The binder covered a largely helical surface of a MarR-family DNA-binding transcriptional regulator from Actinomycetes. Its first helix lay across a mixed nonpolar and polar patch, while its second reached helices near both ends of the target chain. All structures and binding effects here were predicted, not measured, and could be mistaken.

Target sequence: MALYSENRQAAAQAVLFHAAVASRAGLNVTDVTCLALLDKEGPMTAGQLARRTGLSKGGAITAVIDRLEKGGFARRRRDAVDRRQVIVELVRDGAYAELQGIFERFSKAYTALIEEYTDAEIAVLLDFARRSNELVRSQTEEIRSR

Starting binder: SDDNEEMLDKAEAARQHAQFLAEDIMEELEENPNGDPEERRRLKRLLVFALFEVQALSQLIDYLSRGGSADAVDFRFQN

Here is the predicted structure of the unmutated complex.
Amino acid sequence: MALYSENRQAAAQAVLFHAAVASRAGLNVTDVTCLALLDKEGPMTAGQLARRTGLSKGGAITAVIDRLEKGGFARRRRDAVDRRQVIVELVRDGAYAELQGIFERFSKAYTALIEEYTDAEIAVLLDFARRSNELVRSQTEEIRSR
Amino acid sequence: SDDNEEMLDKAEAARQHAQFLAEDIMEELEENPNGDPEERRRLKRLLVFALFEVQALSQLIDYLSRGGSADAVDFRFQN
């Protein structure tokens, strides 16, 4: 049906946007996602970062962290308690702040579009979006438990 | 194909990014139920965006995982 086709094309546009923003920063989409996680959760081990982002195949997380350090987005340090563990932490000034500025400008432009909707219409859209995502989560769990 | 795998990887990363944004917004709204009404209104609208992005990317990921062609969703040449 037409709604599924529109959603797939919107998702492709989202992928292209994320890739363009990342490329401007000298990064790929996965790198930017790792930065978002570090911003959300704070410093974490390389292993934790790999698990949380699905980058468990060999060498993938190391390459990400190398790019983030080279670009000035993150740094490594050794864990004070377990010196075998590498802690990755966000460098909030400079390159990361500039990256956040790009997403913030997009957010403001998108807000202008969505301001054309009433608060009641937004509540309906939000209810639908939440219920749709919950349905997918619930169905995924059911498949895995069988 | 290499094109499908590359698109799938990017879509997964973009979806995760949107999911982290949605989670941040939901936590902010829950932690500050009596916060500034204008800020809460802005956050609810941004949450709509993030949740729809997660939904749309999930559908693209499913499509590509089932053998759908990345070229079929490429609109660089659409006018």

The first candidate changed His17 to Phe in the binder's first helix. According to the prediction, it bound better than the starting design. The histidine had rested against target His18, Ala36 and Phe103; phenylalanine kept those neighbours and also reached Val32. A larger, nonpolar ring probably suited this mostly hydrophobic pocket. This became the baseline, the design on which further mutations were made.

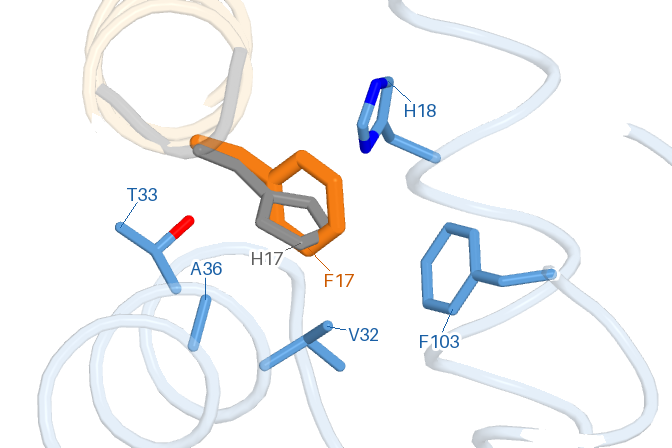
His17 to Phe beside target His18, Val32, Ala36 and Phe103, with the old side chain gray, the new one orange and target residues blue. These views use one predicted model apiece and draw its polar contacts as dashes; the description keeps to bonds found in a majority of the models.

For Phe49 to Tyr, in the second helix, modelled binding was about as tight as the baseline's. Both rings lay against target Phe106 and Tyr110, and the added hydroxyl found no partner. The mutation was not kept.

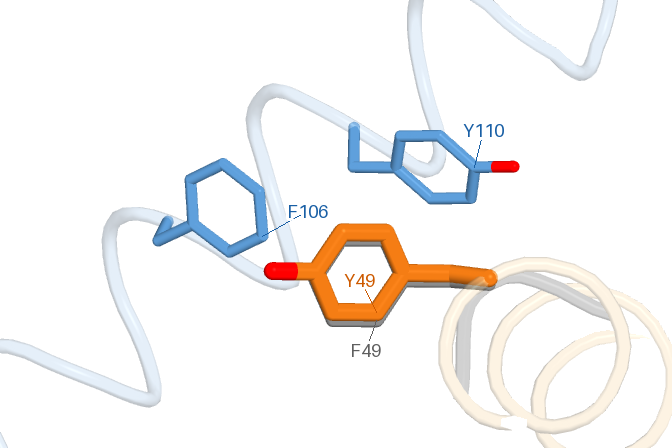
Phe49 to Tyr beside target Phe106 and Tyr110.

Once Asp62 was changed to Asn, the binder was expected to grip more tightly. This second-helix aspartate had no lasting partner, whereas asparagine formed a hydrogen bond with target Thr140. A neutral amide can donate as well as accept hydrogen bonds and is easier to strip of water, which may explain the gain. It joined the baseline.

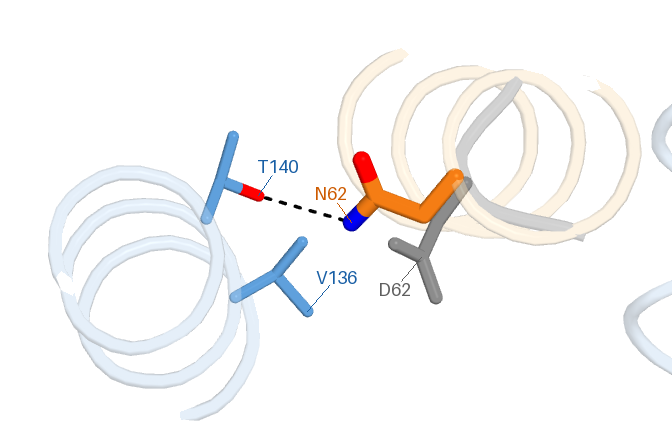
Asp62 to Asn near target Val136 and Thr140.

Owing to Lys10 to Tyr, in the first helix, the predicted complex weakened. Lysine had lain along target Val15 and Val29; tyrosine kept Val29 but traded Val15 for His18 and Ala19. Binder Ala13 also lost target Val29 and its backbone hydrogen bond to Thr33, suggesting that the ring unseated the helix. The baseline stood.

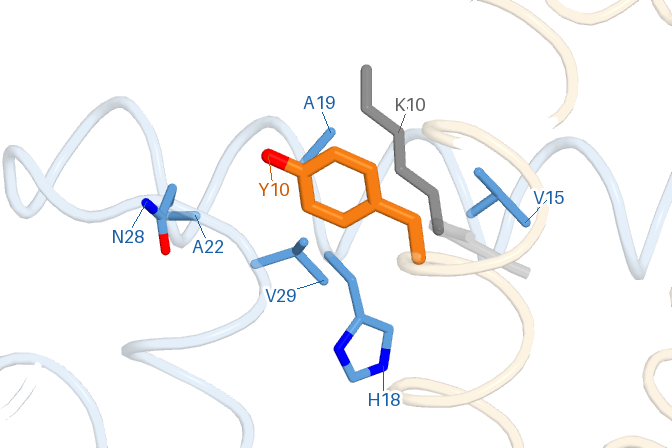
Lys10 to Tyr among target Val15, His18, Ala19 and Val29.

With Phe20 to Tyr, Glu23 to Pro, Glu53 to Arg and Phe75 to Leu, the modelled association deteriorated sharply. Binder positions 23 and 27 lost their salt bridges to target Lys40, and position 53 its hydrogen bond to target His18. Tyr20 and Leu75 still touched the target. Proline also tends to disrupt helices, but no single mutation could be blamed, and all were dropped.

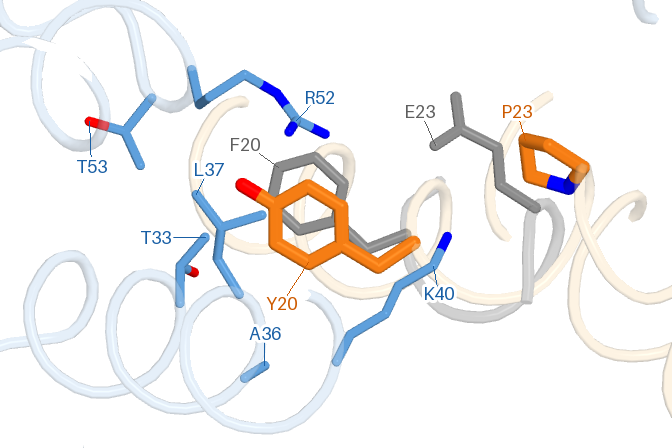
Phe20 to Tyr and Glu23 to Pro near target Thr33, Ala36, Leu37 and Lys40.

The candidate combining Ala14 to Ile, Phe20 to Ile, Leu57 to Trp and Phe75 to Leu was predicted to lower affinity greatly. Position 20 left target Thr33, Leu37 and Lys40 for Arg52. Ile14 shifted from target His18 to Val29, Trp57 from target Ala11 and Ala14 to Val15 and His18, and Leu75 touched only target Leu16. Added bulk at closely fitted sites may have displaced the binder. The set was discarded.

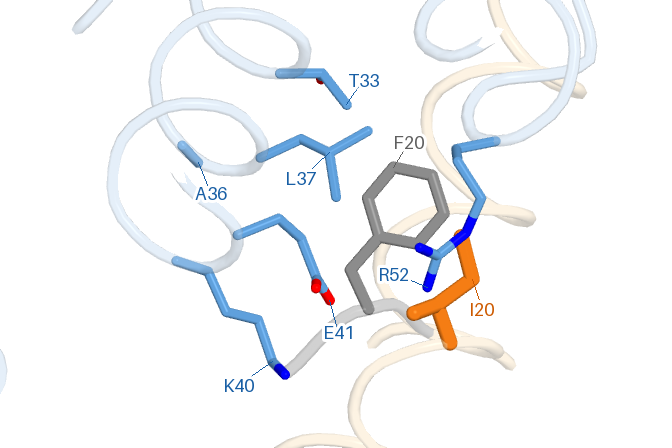
Phe20 to Ile near target Thr33, Leu37, Lys40 and Arg52.

Met26 to Glu, Phe49 to Tyr, Gln55 to Gly and Val73 to Tyr together gave better predicted binding than the baseline. Glu26 formed a salt bridge to target Arg130, where methionine had had no regular partner. Tyr49 added a backbone hydrogen bond to target Tyr110, and Tyr73, in the terminal loop, lay against target Arg8 as valine had. Gly55 gave up hydrogen bonds to target Asn7 and Asn133. The new charge pair was a plausible contributor, but only Tyr49 had been tried alone, with no clear effect. The whole set entered the baseline.

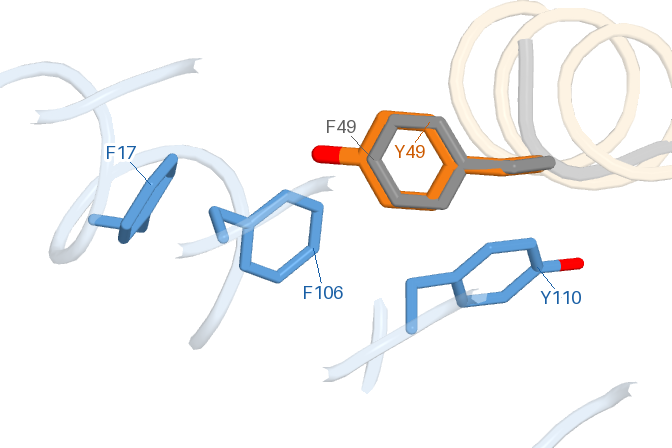
Phe49 to Tyr beside target Phe17, Phe106 and Tyr110.

For Ala14 to Leu, Phe20 to Arg, Asp24 to Glu and Arg41 to Trp, computed binding was far looser. Leu14 stayed against target His18, but Arg20 abandoned target Thr33 and Leu37, and Glu24 left target Lys40. Trp41 touched target Ile122 and hydrogen-bonded to Asp119, yet could not replace arginine's salt bridges to Glu115 and Asp119. Lost packing and lost charge pairing could both have mattered. None was retained.

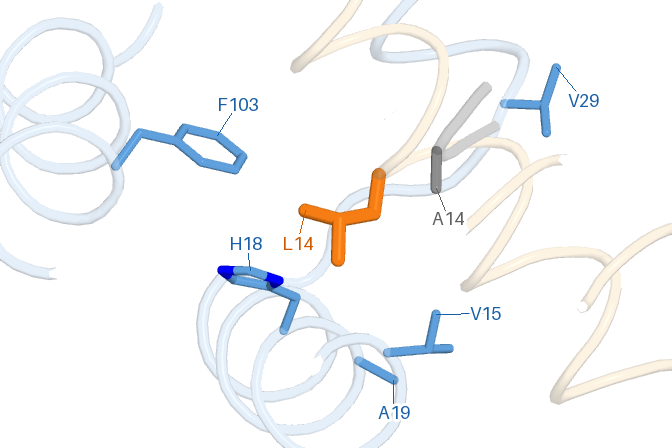
Ala14 to Leu near target Val15, His18, Val29 and Phe103.

Once Ala13 to Phe, Phe17 to His, Leu57 to Lys and Asp74 to Gln were made, the expected grip was much looser. Phe13 lost target Thr30 and the backbone hydrogen bond to Thr33. His17 retained only target His18, Lys57 lost target Ala11, and Gln74 had no settled contact. The reversal at 17 agreed with the first candidate, although its share of the damage was unknown. The baseline remained.

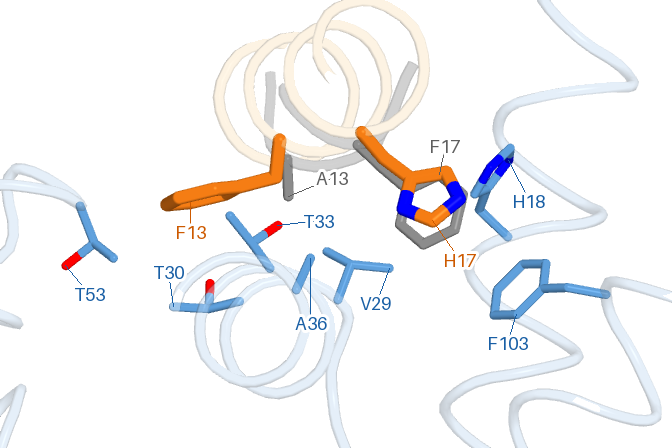
Ala13 to Phe and Phe17 to His near target His18, Val29, Thr33 and Phe103.

After Val54 to Ile, in the second helix, the predicted complex held much as before. Either side chain only grazed target Asn133, so the extra carbon apparently had little to pack against. Valine stayed.

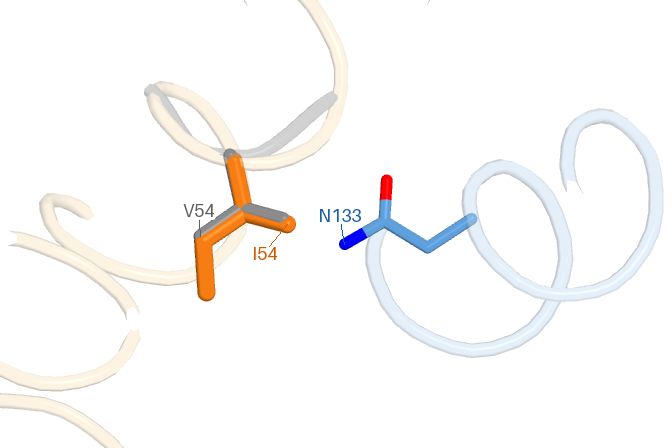
Val54 to Ile beside target Asn133.

With Leu46 to Met, also in the second helix, the modelled association seemed to hold. Leucine had brushed target Ser107 and Tyr110, and methionine settled against Ser107, while binder Arg41 lost its salt bridge to target Glu115. With no net gain, leucine was kept.

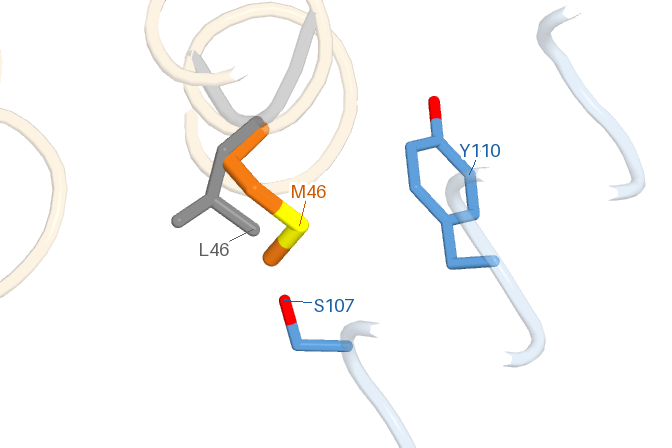
Leu46 to Met near target Ser107 and Tyr110.

The Lys44 to Arg candidate was predicted to preserve affinity. Both long, positive side chains leaned on target Leu126 from the second helix, a contact that presumably needed only their hydrocarbon stems. It was not adopted.

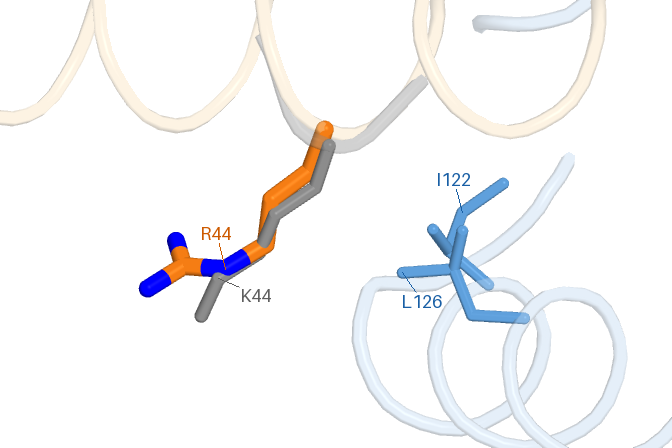
Lys44 to Arg near target Ile122 and Leu126.

Lys10 to Glu, according to the prediction, bound about as well as the baseline. Glutamate kept target Val29 but lost Val15. Taken with the earlier tyrosine, this suggested that a slim, flexible side chain mattered more here than the sign of its charge. Lysine remained.

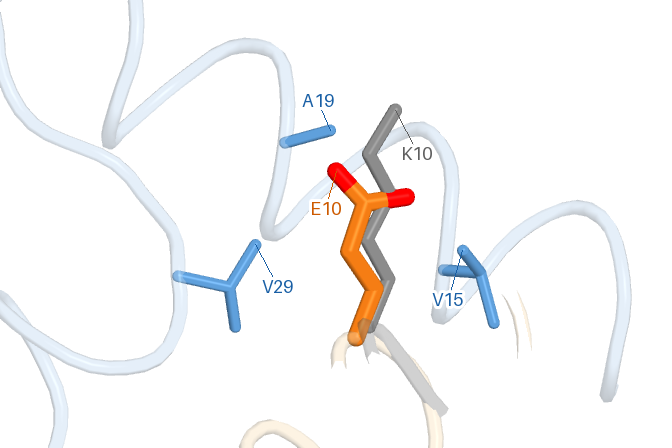
Lys10 to Glu near target Val15, Ala19 and Val29.

For Phe75 to Tyr, in the terminal loop, computed binding was essentially unchanged. Phenylalanine had covered target Ala12 and Leu16, whereas tyrosine made no persistent contact. That packing perhaps contributed little, or was offset by a new backbone hydrogen bond between binder Tyr73 and target Arg8. The baseline was unaltered.

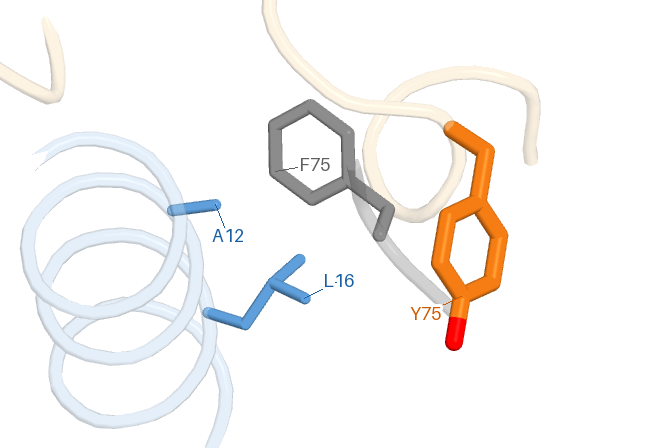
Phe75 to Tyr near target Ala12 and Leu16.

Once Ala13 to Asn, Arg41 to Asn, Ala72 to Glu and Tyr73 to His were introduced, the binder was expected to grip far more loosely. Asn13 hydrogen-bonded to target Thr33 but lost Thr30. Asn41 forfeited the salt bridges to target Glu115 and Asp119, and both loop positions let go of target Arg8. With losses so widely spread, the cause could not be isolated. All were dropped.

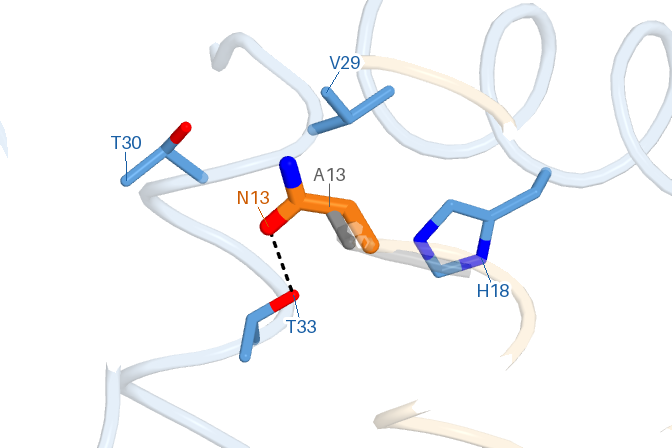
Ala13 to Asn near target Val29, Thr30 and Thr33.

Owing to Glu53 to Tyr, the predicted complex weakened greatly. From the second helix, glutamate had touched target Ala14 and hydrogen-bonded to His18. Tyrosine lay against target Ala10 and Ala14 but lost that bond, and binder Met7, Phe17 and Arg45 also shed contacts. The site probably needed a compact hydrogen-bond acceptor more than extra packing. Glutamate was kept.

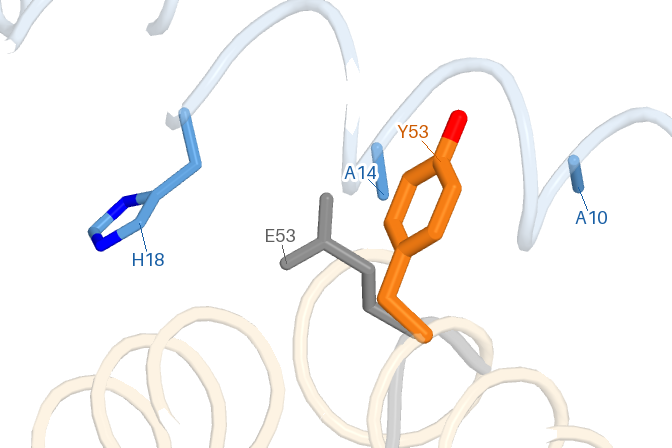
Glu53 to Tyr near target Ala10, Ala14 and His18.

With Asn4 to Asp, at the start of the first helix, the modelled association stayed about level. Neither residue engaged the target consistently, which likely explained the indifference. It was not carried forward.

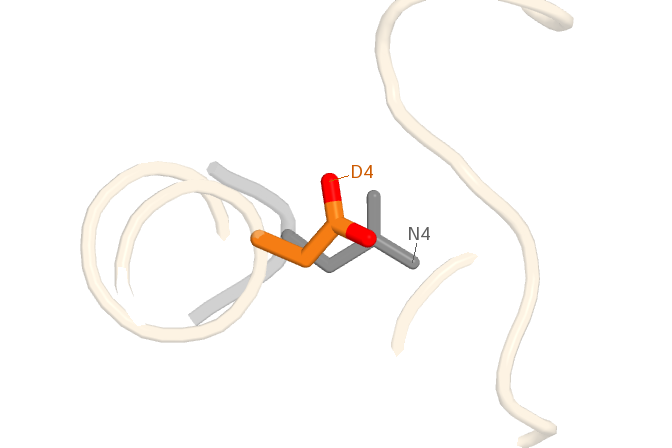
Asn4 to Asp, with no target residue close enough to be drawn.

The best design carried His17 to Phe, Met26 to Glu, Phe49 to Tyr, Gln55 to Gly, Asp62 to Asn and Val73 to Tyr. It was predicted to bind far better than the start, with a confidently modelled interface.

Final binder: SDDNEEMLDKAEAARQFAQFLAEDIEEELEENPNGDPEERRRLKRLLVYALFEVGALSQLINYLSRGGSADAYDFRFQN

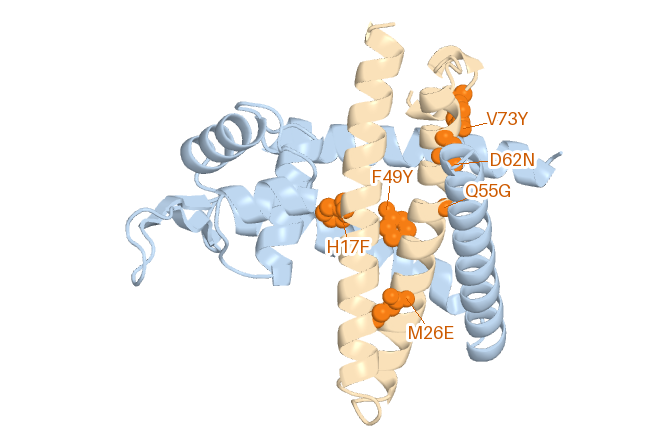
The final complex, with the target pale blue, the binder pale orange and side chains that differ from the start as orange spheres.

For this target, the predictions most directly favored binder Phe17 in the pocket of target His18, Val32, Ala36 and Phe103, binder Glu53 bonded to target His18, and a neutral amide at binder position 62 facing target Thr140. Phe or Tyr served equally at binder position 49, against target Phe106 and Tyr110. Binder Val48, Leu51 and Phe52 supplied nonpolar packing around target Leu125 to Ala129, though they were never varied.

Grouped mutations pointed less firmly to small residues at binder positions 13 and 14, phenylalanine at 20 and leucine at 57. The favored design also matched charges, with binder Glu23 and Glu27 at target Lys40, Glu26 at target Arg130, and Arg41 and Arg45 at the acidic patch of target Glu115 and Asp119. The predictions argued against tyrosine at binder positions 10 and 53 and, more tentatively, against proline in the first helix or loss of Arg41. Conservative swaps at binder positions 4, 44, 46, 54 and 75 offered no predicted advantage.